Replacements in a minibinder against a GreA/GreB C-terminal domain-containing protein

The target was the transcription elongation factor GreA/GreB C-terminal domain-containing protein from the Microgenomates group.

Target sequence: MDWRARVRESLMSQREVLEKSLTAARIARDNAPAATESHSDTTKSEQERLVHALEDEIKIINGHIKTLETVEVKCVEHDGMKLLLVPEGMGGRKIGDVMLVSVTSPLGKKLAGERV

Starting binder sequence: SEYPELKLLILAAEALIEEYKGDKKKIVADLFKHFGGLAISALVELKKKVRESIKKGDLDAFGEEYAEAANEAEDPYEIAEEIVRIILRERARQ

Here is the predicted structure of the unmutated complex.
Amino acid sequence: MDWRARVRESLMSQREVLEKSLTAARIARDNAPAATESHSDTTKSEQERLVHALEDEIKIINGHIKTLETVEVKCVEHDGMKLLLVPEGMGGRKIGDVMLVSVTSPLGKKLAGERV
Amino acid sequence: SEYPELKLLILAAEALIEEYKGDKKKIVADLFKHFGGLAISALVELKKKVRESIKKGDLDAFGEEYAEAANEAEDPYEIAEEIVRIILRERARQ
């Protein structure tokens, strides 16, 4: 099983969702009325903030995809659960019935110390 | 009758308690930081299973207190808080 590829695919799927949201947020920002047009100017400011937040999240995911190219991803079984030991920031989610645990969490450190 | 997300959250909380001891705020924050997505999944699954267990009259399928906490929780952070609270209380009863 190529777990690195499956984690990468999961991150790319998440990125695709965020990119679609970013496109929509940019359109909404660009179509929002200017502050001088008779209603609250908070709509354009709110869309601008959403655009920046989505850009930042995509930047984080791109960093994770790059990090994944240089690390090993190990599947372990613990108490009948299939767990995947992943780098920092990639845990706390699932791929099918396999749950992702970051190696920087206390549980991840304990599991990484177990015999393979 | 299986709750793998909750089981993992409980194991994760126990590991955090061992590492950070009595710093409850850090334990809860780190549980949510590392496992928040699974807390969301656990909340949805537990609410569904609690409703099914009530319908059947079977509340022994898993720890009743964990199930009640999940059923009453409004967001995943609250479930992380309750898991930590329950574990710390049980250890104190020793």

All structures and effects on binding were computed, and none was tested experimentally.

1. K7→Q/H34→K altered binder K7, which contacted target D79 and M81, and binder H34, which lay against target S105 and shared a backbone hydrogen bond with target G92. With these replacements, engagement was predicted to be severely impaired. No reliable complex emerged, perhaps because glutamine lacked lysine's reach and charge, or because lysine suited position 34 poorly.

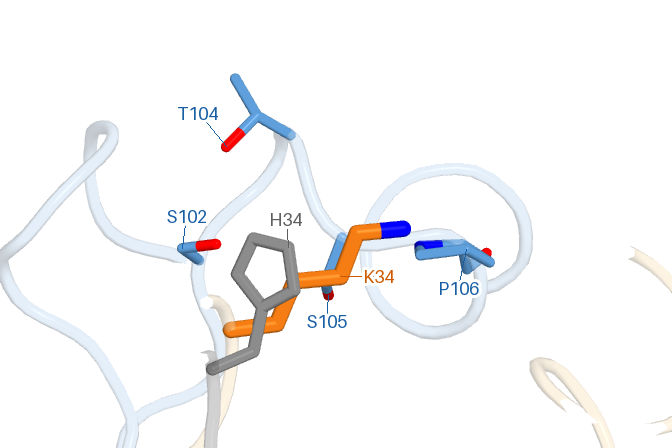
H34→K overlaid on the earlier pose near target S105 and P106, with the old side chain gray, the new one orange and target residues blue. Only one of the repeated predictions is pictured each time, with dashes for its possible hydrogen bonds; only those that persist from model to model count as bonds in the text.

2. G37→A/L38→I changed two helix 2 residues whose backbones hydrogen-bonded to target G92; the leucine also touched target G92, R93 and M99. The pair strengthened predicted binding and was carried forward. Both hydrogen bonds persisted, and I38 additionally reached target K94. Alanine may have steadied the helix, being less flexible than glycine, or isoleucine may have fitted the surface more closely.

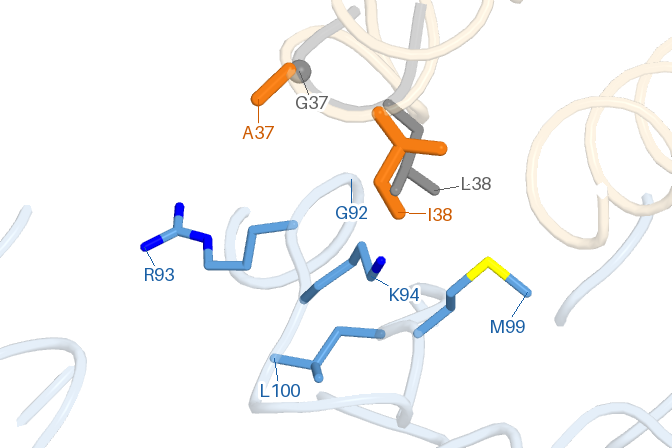
G37→A/L38→I beside target G92, R93, K94 and M99.

3. L8→F/L11→F/A12→V enlarged three helix 1 residues: L8 rested on target M81, L83, M99 and V101, and the other two on target L107. In the model, this mutant looked like a long step backward. It could not be placed with confidence, suggesting that the added bulk crowded a closely fitted hydrophobic patch.

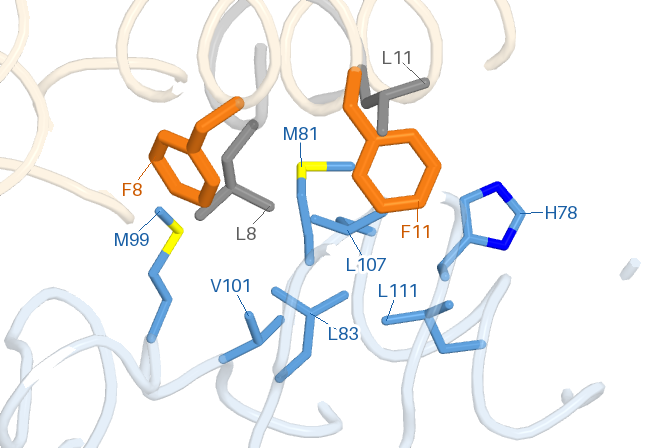
L8→F/L11→F among target M81, L83, M99, V101 and L107.

4. A15→V/E45→L replaced an alanine touching target P106 and L107 and a helix 2 glutamate without a regular target partner. The mutant was judged a loss for predicted binding. V15 added contact with target K110, but binder E18 lost its salt bridge to that lysine, and binder F35 left target S105. Valine may have disturbed its neighbors, although an indirect effect of L45 was also possible.

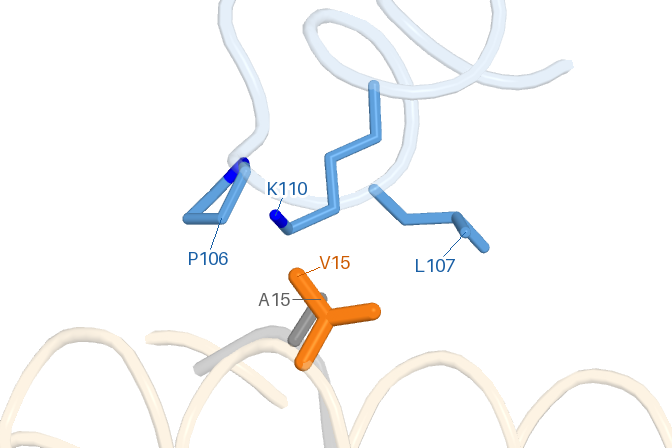
A15→V beside target P106, L107 and K110.

5. K7→F/H34→M put hydrophobic side chains where the lysine had met target D79 and M81 and the histidine had met target G92 and S105. A binder carrying both was expected to engage far less well. Its placement was uncertain. Phenylalanine was plausibly a poor neighbor for the target's acidic D79, though the methionine could also have contributed.

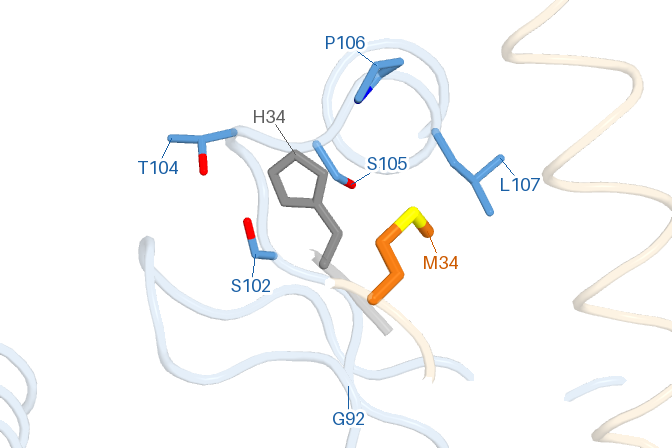
H34→M overlaid on the earlier pose near target G92, S105 and P106.

6. L8→S/E18→R/I38→T altered the leucine on the target's hydrophobic patch, the glutamate paired with target K110, and the isoleucine against target G92, R93, K94 and M99. Together they greatly weakened computed binding, leaving no dependable pose. Serine and threonine probably buried too little nonpolar surface, while arginine may have repelled the target lysine.

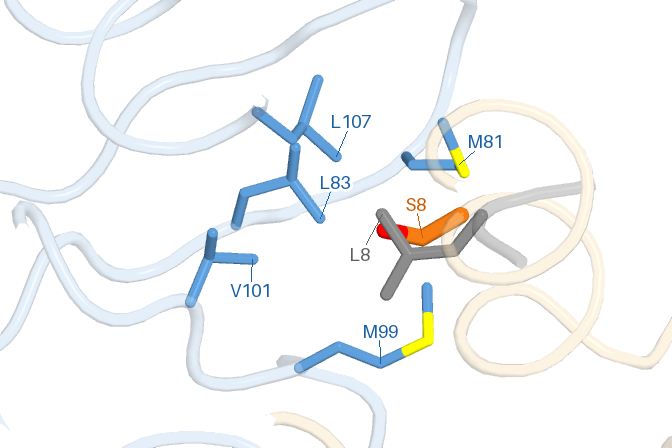
L8→S overlaid on the earlier pose among target M81, L83, M99 and V101.

7. L8→M/L11→R replaced the leucine on target M81, L83, M99 and V101 and the leucine on target L107. The modeled mutant looked much worse than the best design so far. M8 retained only target M81 and M99, and R11 exchanged its hydrophobic contact for a salt bridge with target D79. The new charge pair apparently could not compensate for the lost packing.

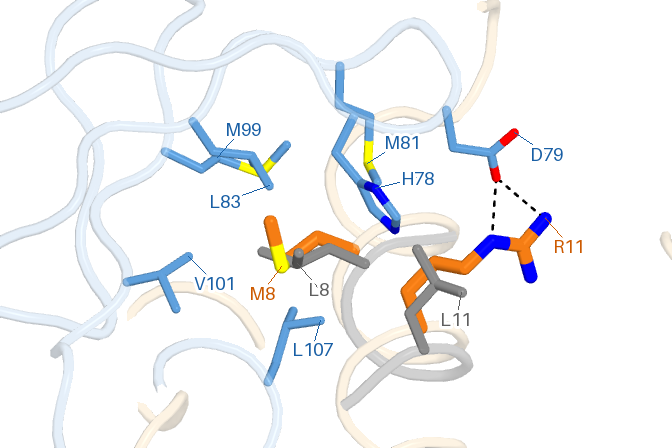
L8→M/L11→R near target D79, M81, M99 and L107.

8. L16→F/F35→L changed a leucine on target P106 and a phenylalanine on target V101, S105 and L107. The exchange counted as a setback for predicted binding. F16 touched target S105 and P106, and binder L8 and Y20 gained contacts, but L35 only grazed target G92, and binder K7 lost its packing. The aromatic ring seemed more useful at position 35, where leucine covered less surface.

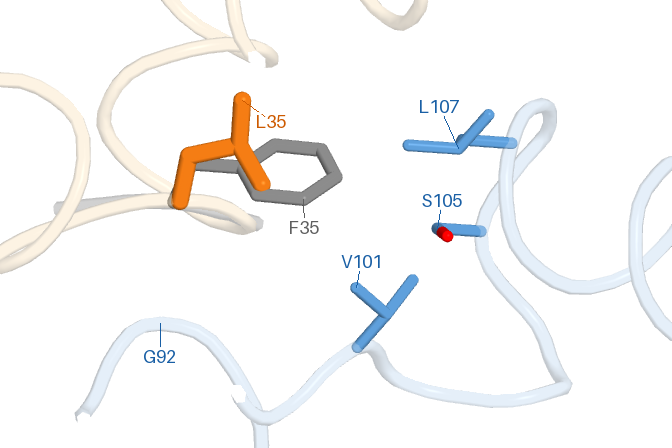
F35→L near target G92, V101, S105 and L107.

9. P4→E/E18→M/I38→N altered a proline that brushed target M81 and M99, the partner of target K110, and the isoleucine spanning target G92 to K94 and M99. With these replacements, engagement was predicted to fall sharply. No trustworthy arrangement was found. Methionine could not form the salt bridge, and asparagine was probably too polar to substitute for isoleucine.

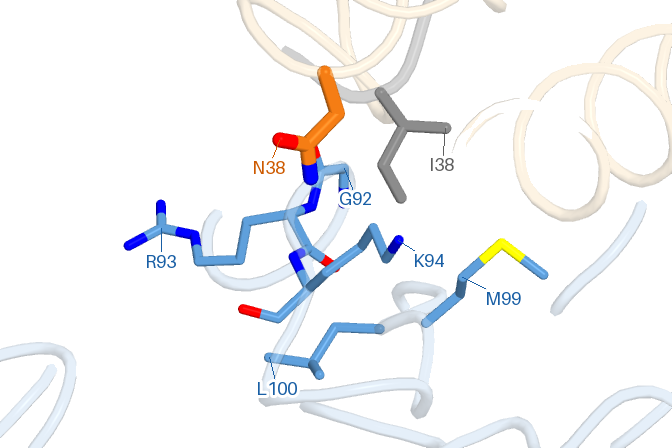
I38→N overlaid on the earlier pose beside target G92, R93, K94 and M99.

10. K7→R/E19→M/I38→V changed the lysine at target D79 and M81, a glutamate against target P106, and the isoleucine at target G92 to K94 and M99. The combination greatly weakened modeled binding, and the pose was unresolved. Two replacements were conservative, but valine's shorter reach, arginine's broader tip or the lost charge at position 19 could each have mattered.

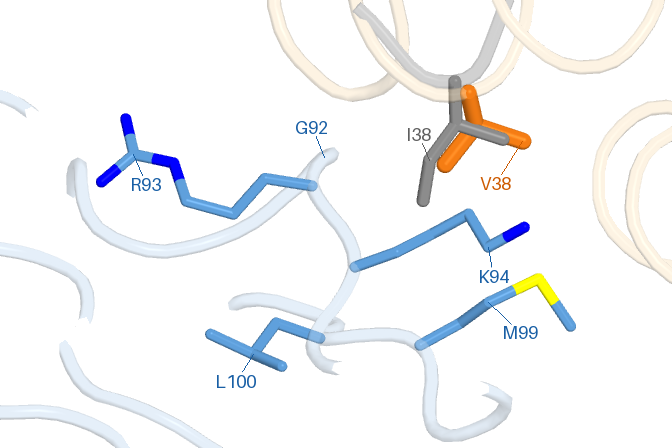
I38→V beside target G92, R93, K94 and M99.

11. E18→T/E19→D shortened the glutamates that paired with target K110 and leaned on target P106, respectively. This mutant looked like a major step backward in the predictions. D19 kept its contact, but T18 had no consistent partner, and binder F35 left target S105. Loss of the salt bridge was a likely contributor, threonine being short and uncharged.

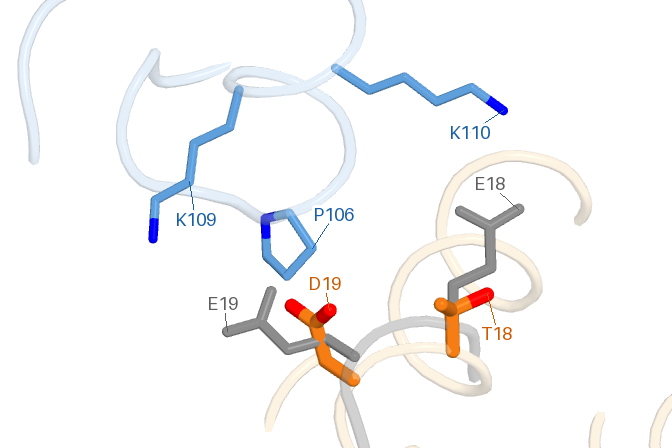
E18→T/E19→D near target P106, K109 and K110.

12. L11→W/A15→I/E18→D replaced the leucine on target L107, the alanine on target P106 and L107, and the glutamate bridging to target K110. The set was rated unfavorable for predicted binding. W11 spread across target H78, M81, L107 and L111, I15 reached target K110, and binder K7 gained a salt bridge to target D79. However, D18 held no stable contact, binder L8 traded target V101 for L107, and binder F35 left target S105. Aspartate apparently kept the charge without the necessary length.

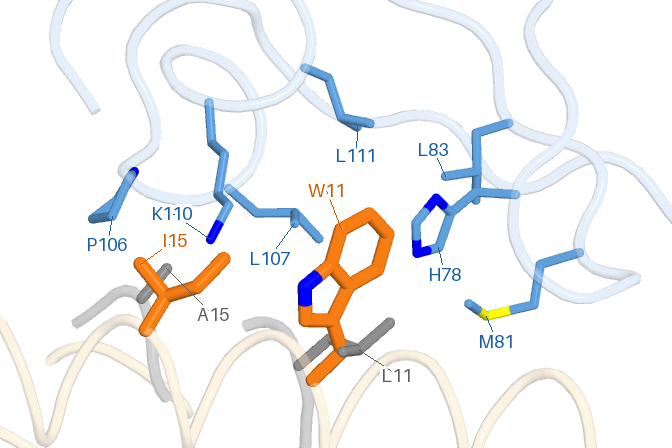
L11→W/A15→I among target H78, M81, P106, L107, K110 and L111.

13. P4→D/H34→D/R93→Q changed the proline skimming target M81 and M99, the histidine at target G92 and S105, and the binder's own R93, which lay in helix 4 without lasting target contact. Engagement was predicted to be enhanced, and this mutant became the best design so far. D4 settled against target M81 and D34 preserved the histidine's contacts, while Q93 stayed unengaged and binder F35 left target S105. The more negative binder may have complemented this lysine- and arginine-bearing face, although no new salt bridge appeared.

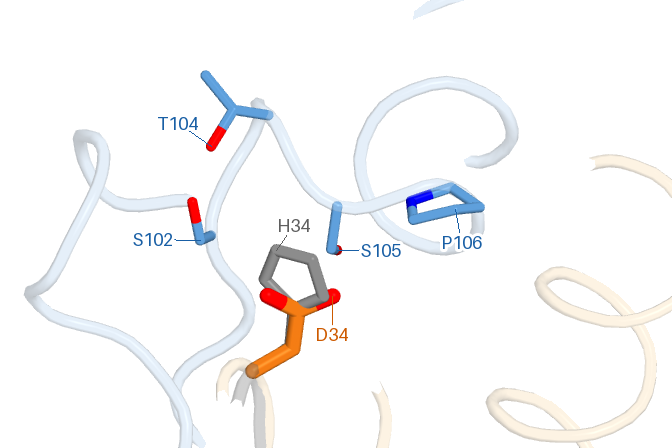
H34→D near target S102, T104, S105 and P106.

14. L43→Q/I79→W altered residues in helices 2 and 4, neither of which consistently touched the target. The pair strengthened computed binding and was retained. Both new residues remained off the interface; binder A37 gained contact with target R93, while binder E5 and I38 stopped packing against target M99 and K94, respectively. These shifts did not explain the gain, which might have arisen within the binder's fold.

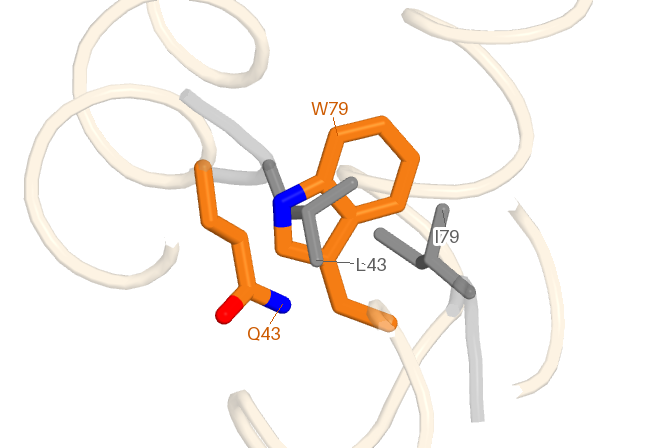
L43→Q/I79→W, with no target residue near enough to be drawn.

15. A15→V/Y20→F replaced the alanine on target P106 and L107 and a tyrosine in marginal contact with target P106. The modeled mutant looked about level with the best design so far and was not adopted. Both positions kept their contacts, although binder E5 lost its salt bridge to target K94. The extra hydrophobicity seemingly found nothing new to cover.

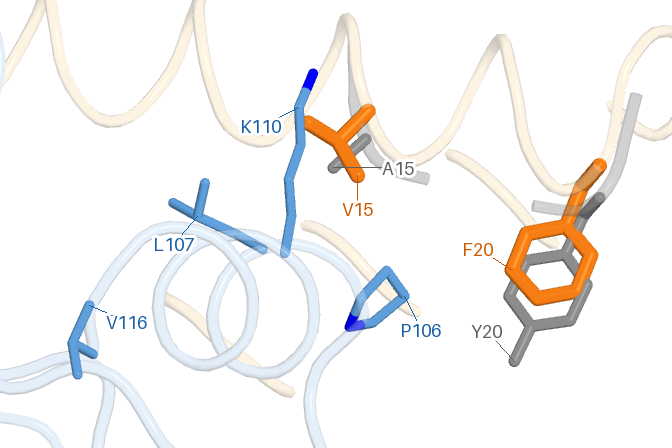
A15→V/Y20→F near target P106, L107, K110 and V116.

16. D4→P/F32→Y/D34→N changed the aspartate on target M81, a phenylalanine lacking regular target contact, and the aspartate at target G92 and S105. The mutant was judged a loss for predicted binding. P4 only brushed the target, N34 kept just the backbone hydrogen bond, and binder F35 left target L107, although binder E5 and K7 gained contacts. The result suggested that one or both acidic residues had been useful, though Y32 could have shared responsibility.

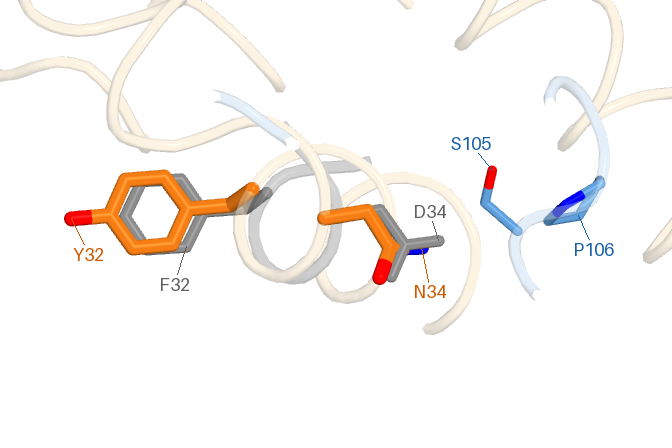
F32→Y/D34→N near target S105 and P106.

17. L11→I/D34→S/I38→A altered the leucine on target L107, the aspartate at target G92 and S105, and the isoleucine on target G92, R93 and M99. A binder carrying all three was expected to engage much more weakly. No convincing complex was obtained. Alanine probably left the site beside target M99 underfilled, but its effect could not be separated from the others.

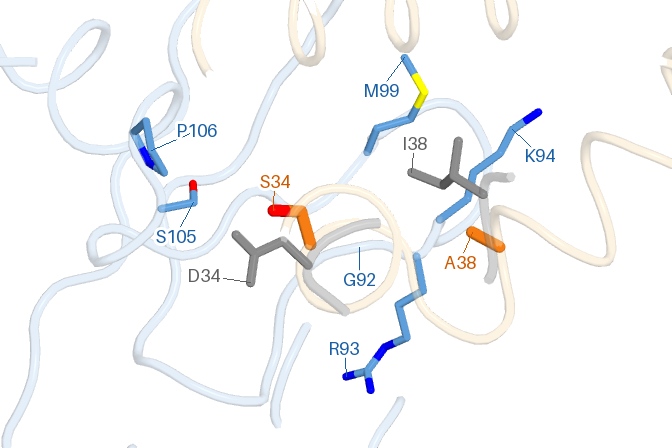
D34→S/I38→A overlaid on the earlier pose near target G92, R93, M99 and S105.

18. A15→V/L16→A changed neighbors that both touched target P106, the alanine also meeting target L107. The pair weakened predicted binding. V15 reached target K110, and binder A12 and Y20 gained contacts, but A16 scarcely met target P106 and binder K7 left target M81. Because V15 had been tolerated in mutant 15, shortening the leucine was the likelier cause.

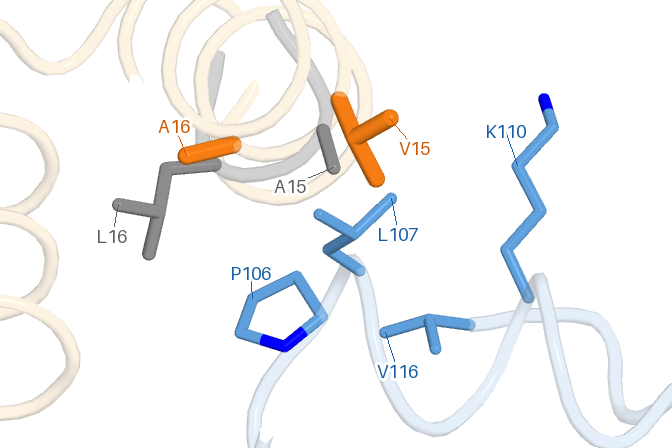
A15→V/L16→A near target P106, L107 and K110.

19. L8→Q/E19→R replaced the leucine on target L83, M99 and V101 and the glutamate on target P106. In the model, this mutant looked far poorer than the best design so far, and it had no well-defined pose. Burying a polar amide in the hydrophobic patch was probably costly, and arginine may have been repelled by target K109 and K110.

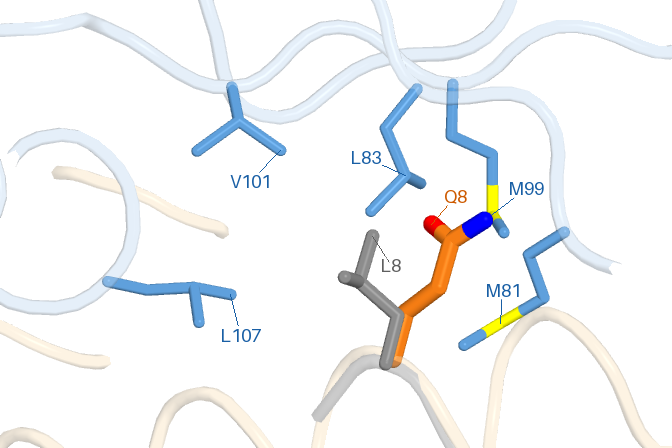
L8→Q overlaid on the earlier pose among target L83, M99 and V101.

The best design overall was mutant 14, which carried P4→D/H34→D/G37→A/L38→I/L43→Q/I79→W/R93→Q. It was predicted to bind far better than the starting design, with a confidently modeled interface.

Final binder sequence: SEYDELKLLILAAEALIEEYKGDKKKIVADLFKDFGAIAISAQVELKKKVRESIKKGDLDAFGEEYAEAANEAEDPYEWAEEIVRIILRERAQQ

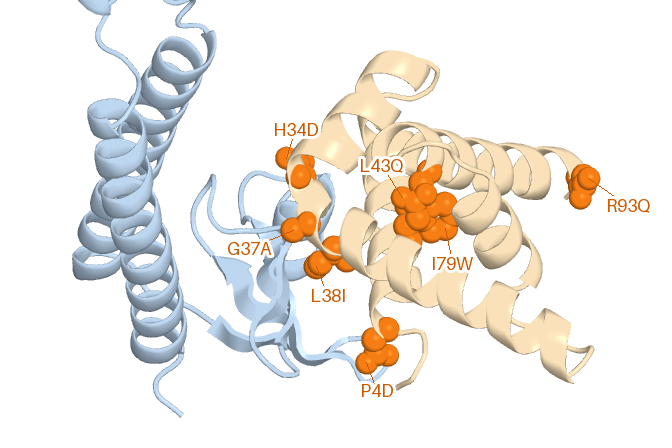
The final complex, with the target pale blue, the binder pale orange and side chains differing from the start as orange spheres.

The predictions favored a closely fitted hydrophobic center: binder L8 on target L83, M99 and V101, binder L11 on target L107, and the aromatic binder F35 on target G92, V101 and L107. Around target P106, they favored a small residue at binder position 15 and leucine at 16. In helix 2, binder D34, A37 and I38 hydrogen-bonded through their backbones to target G92, with the isoleucine also covering target R93 and M99.

At the rim, the models preferred binder E18, long enough to pair with target K110, alongside acidic residues at 4, 19 and 34 and lysine at 7. Binder E5 paired with target K94, although one mutant lost that bridge without evident cost. Disfavored mutants included those that replaced L8 or L11, put smaller or polar residues at 38, trimmed L16 or F35, or changed the length or charge of E18. Because replacements always came in groups, these preferences remained inferences, but extra bulk or new contacts generally failed to improve predicted binding when existing packing or the salt bridge to target K110 was lost.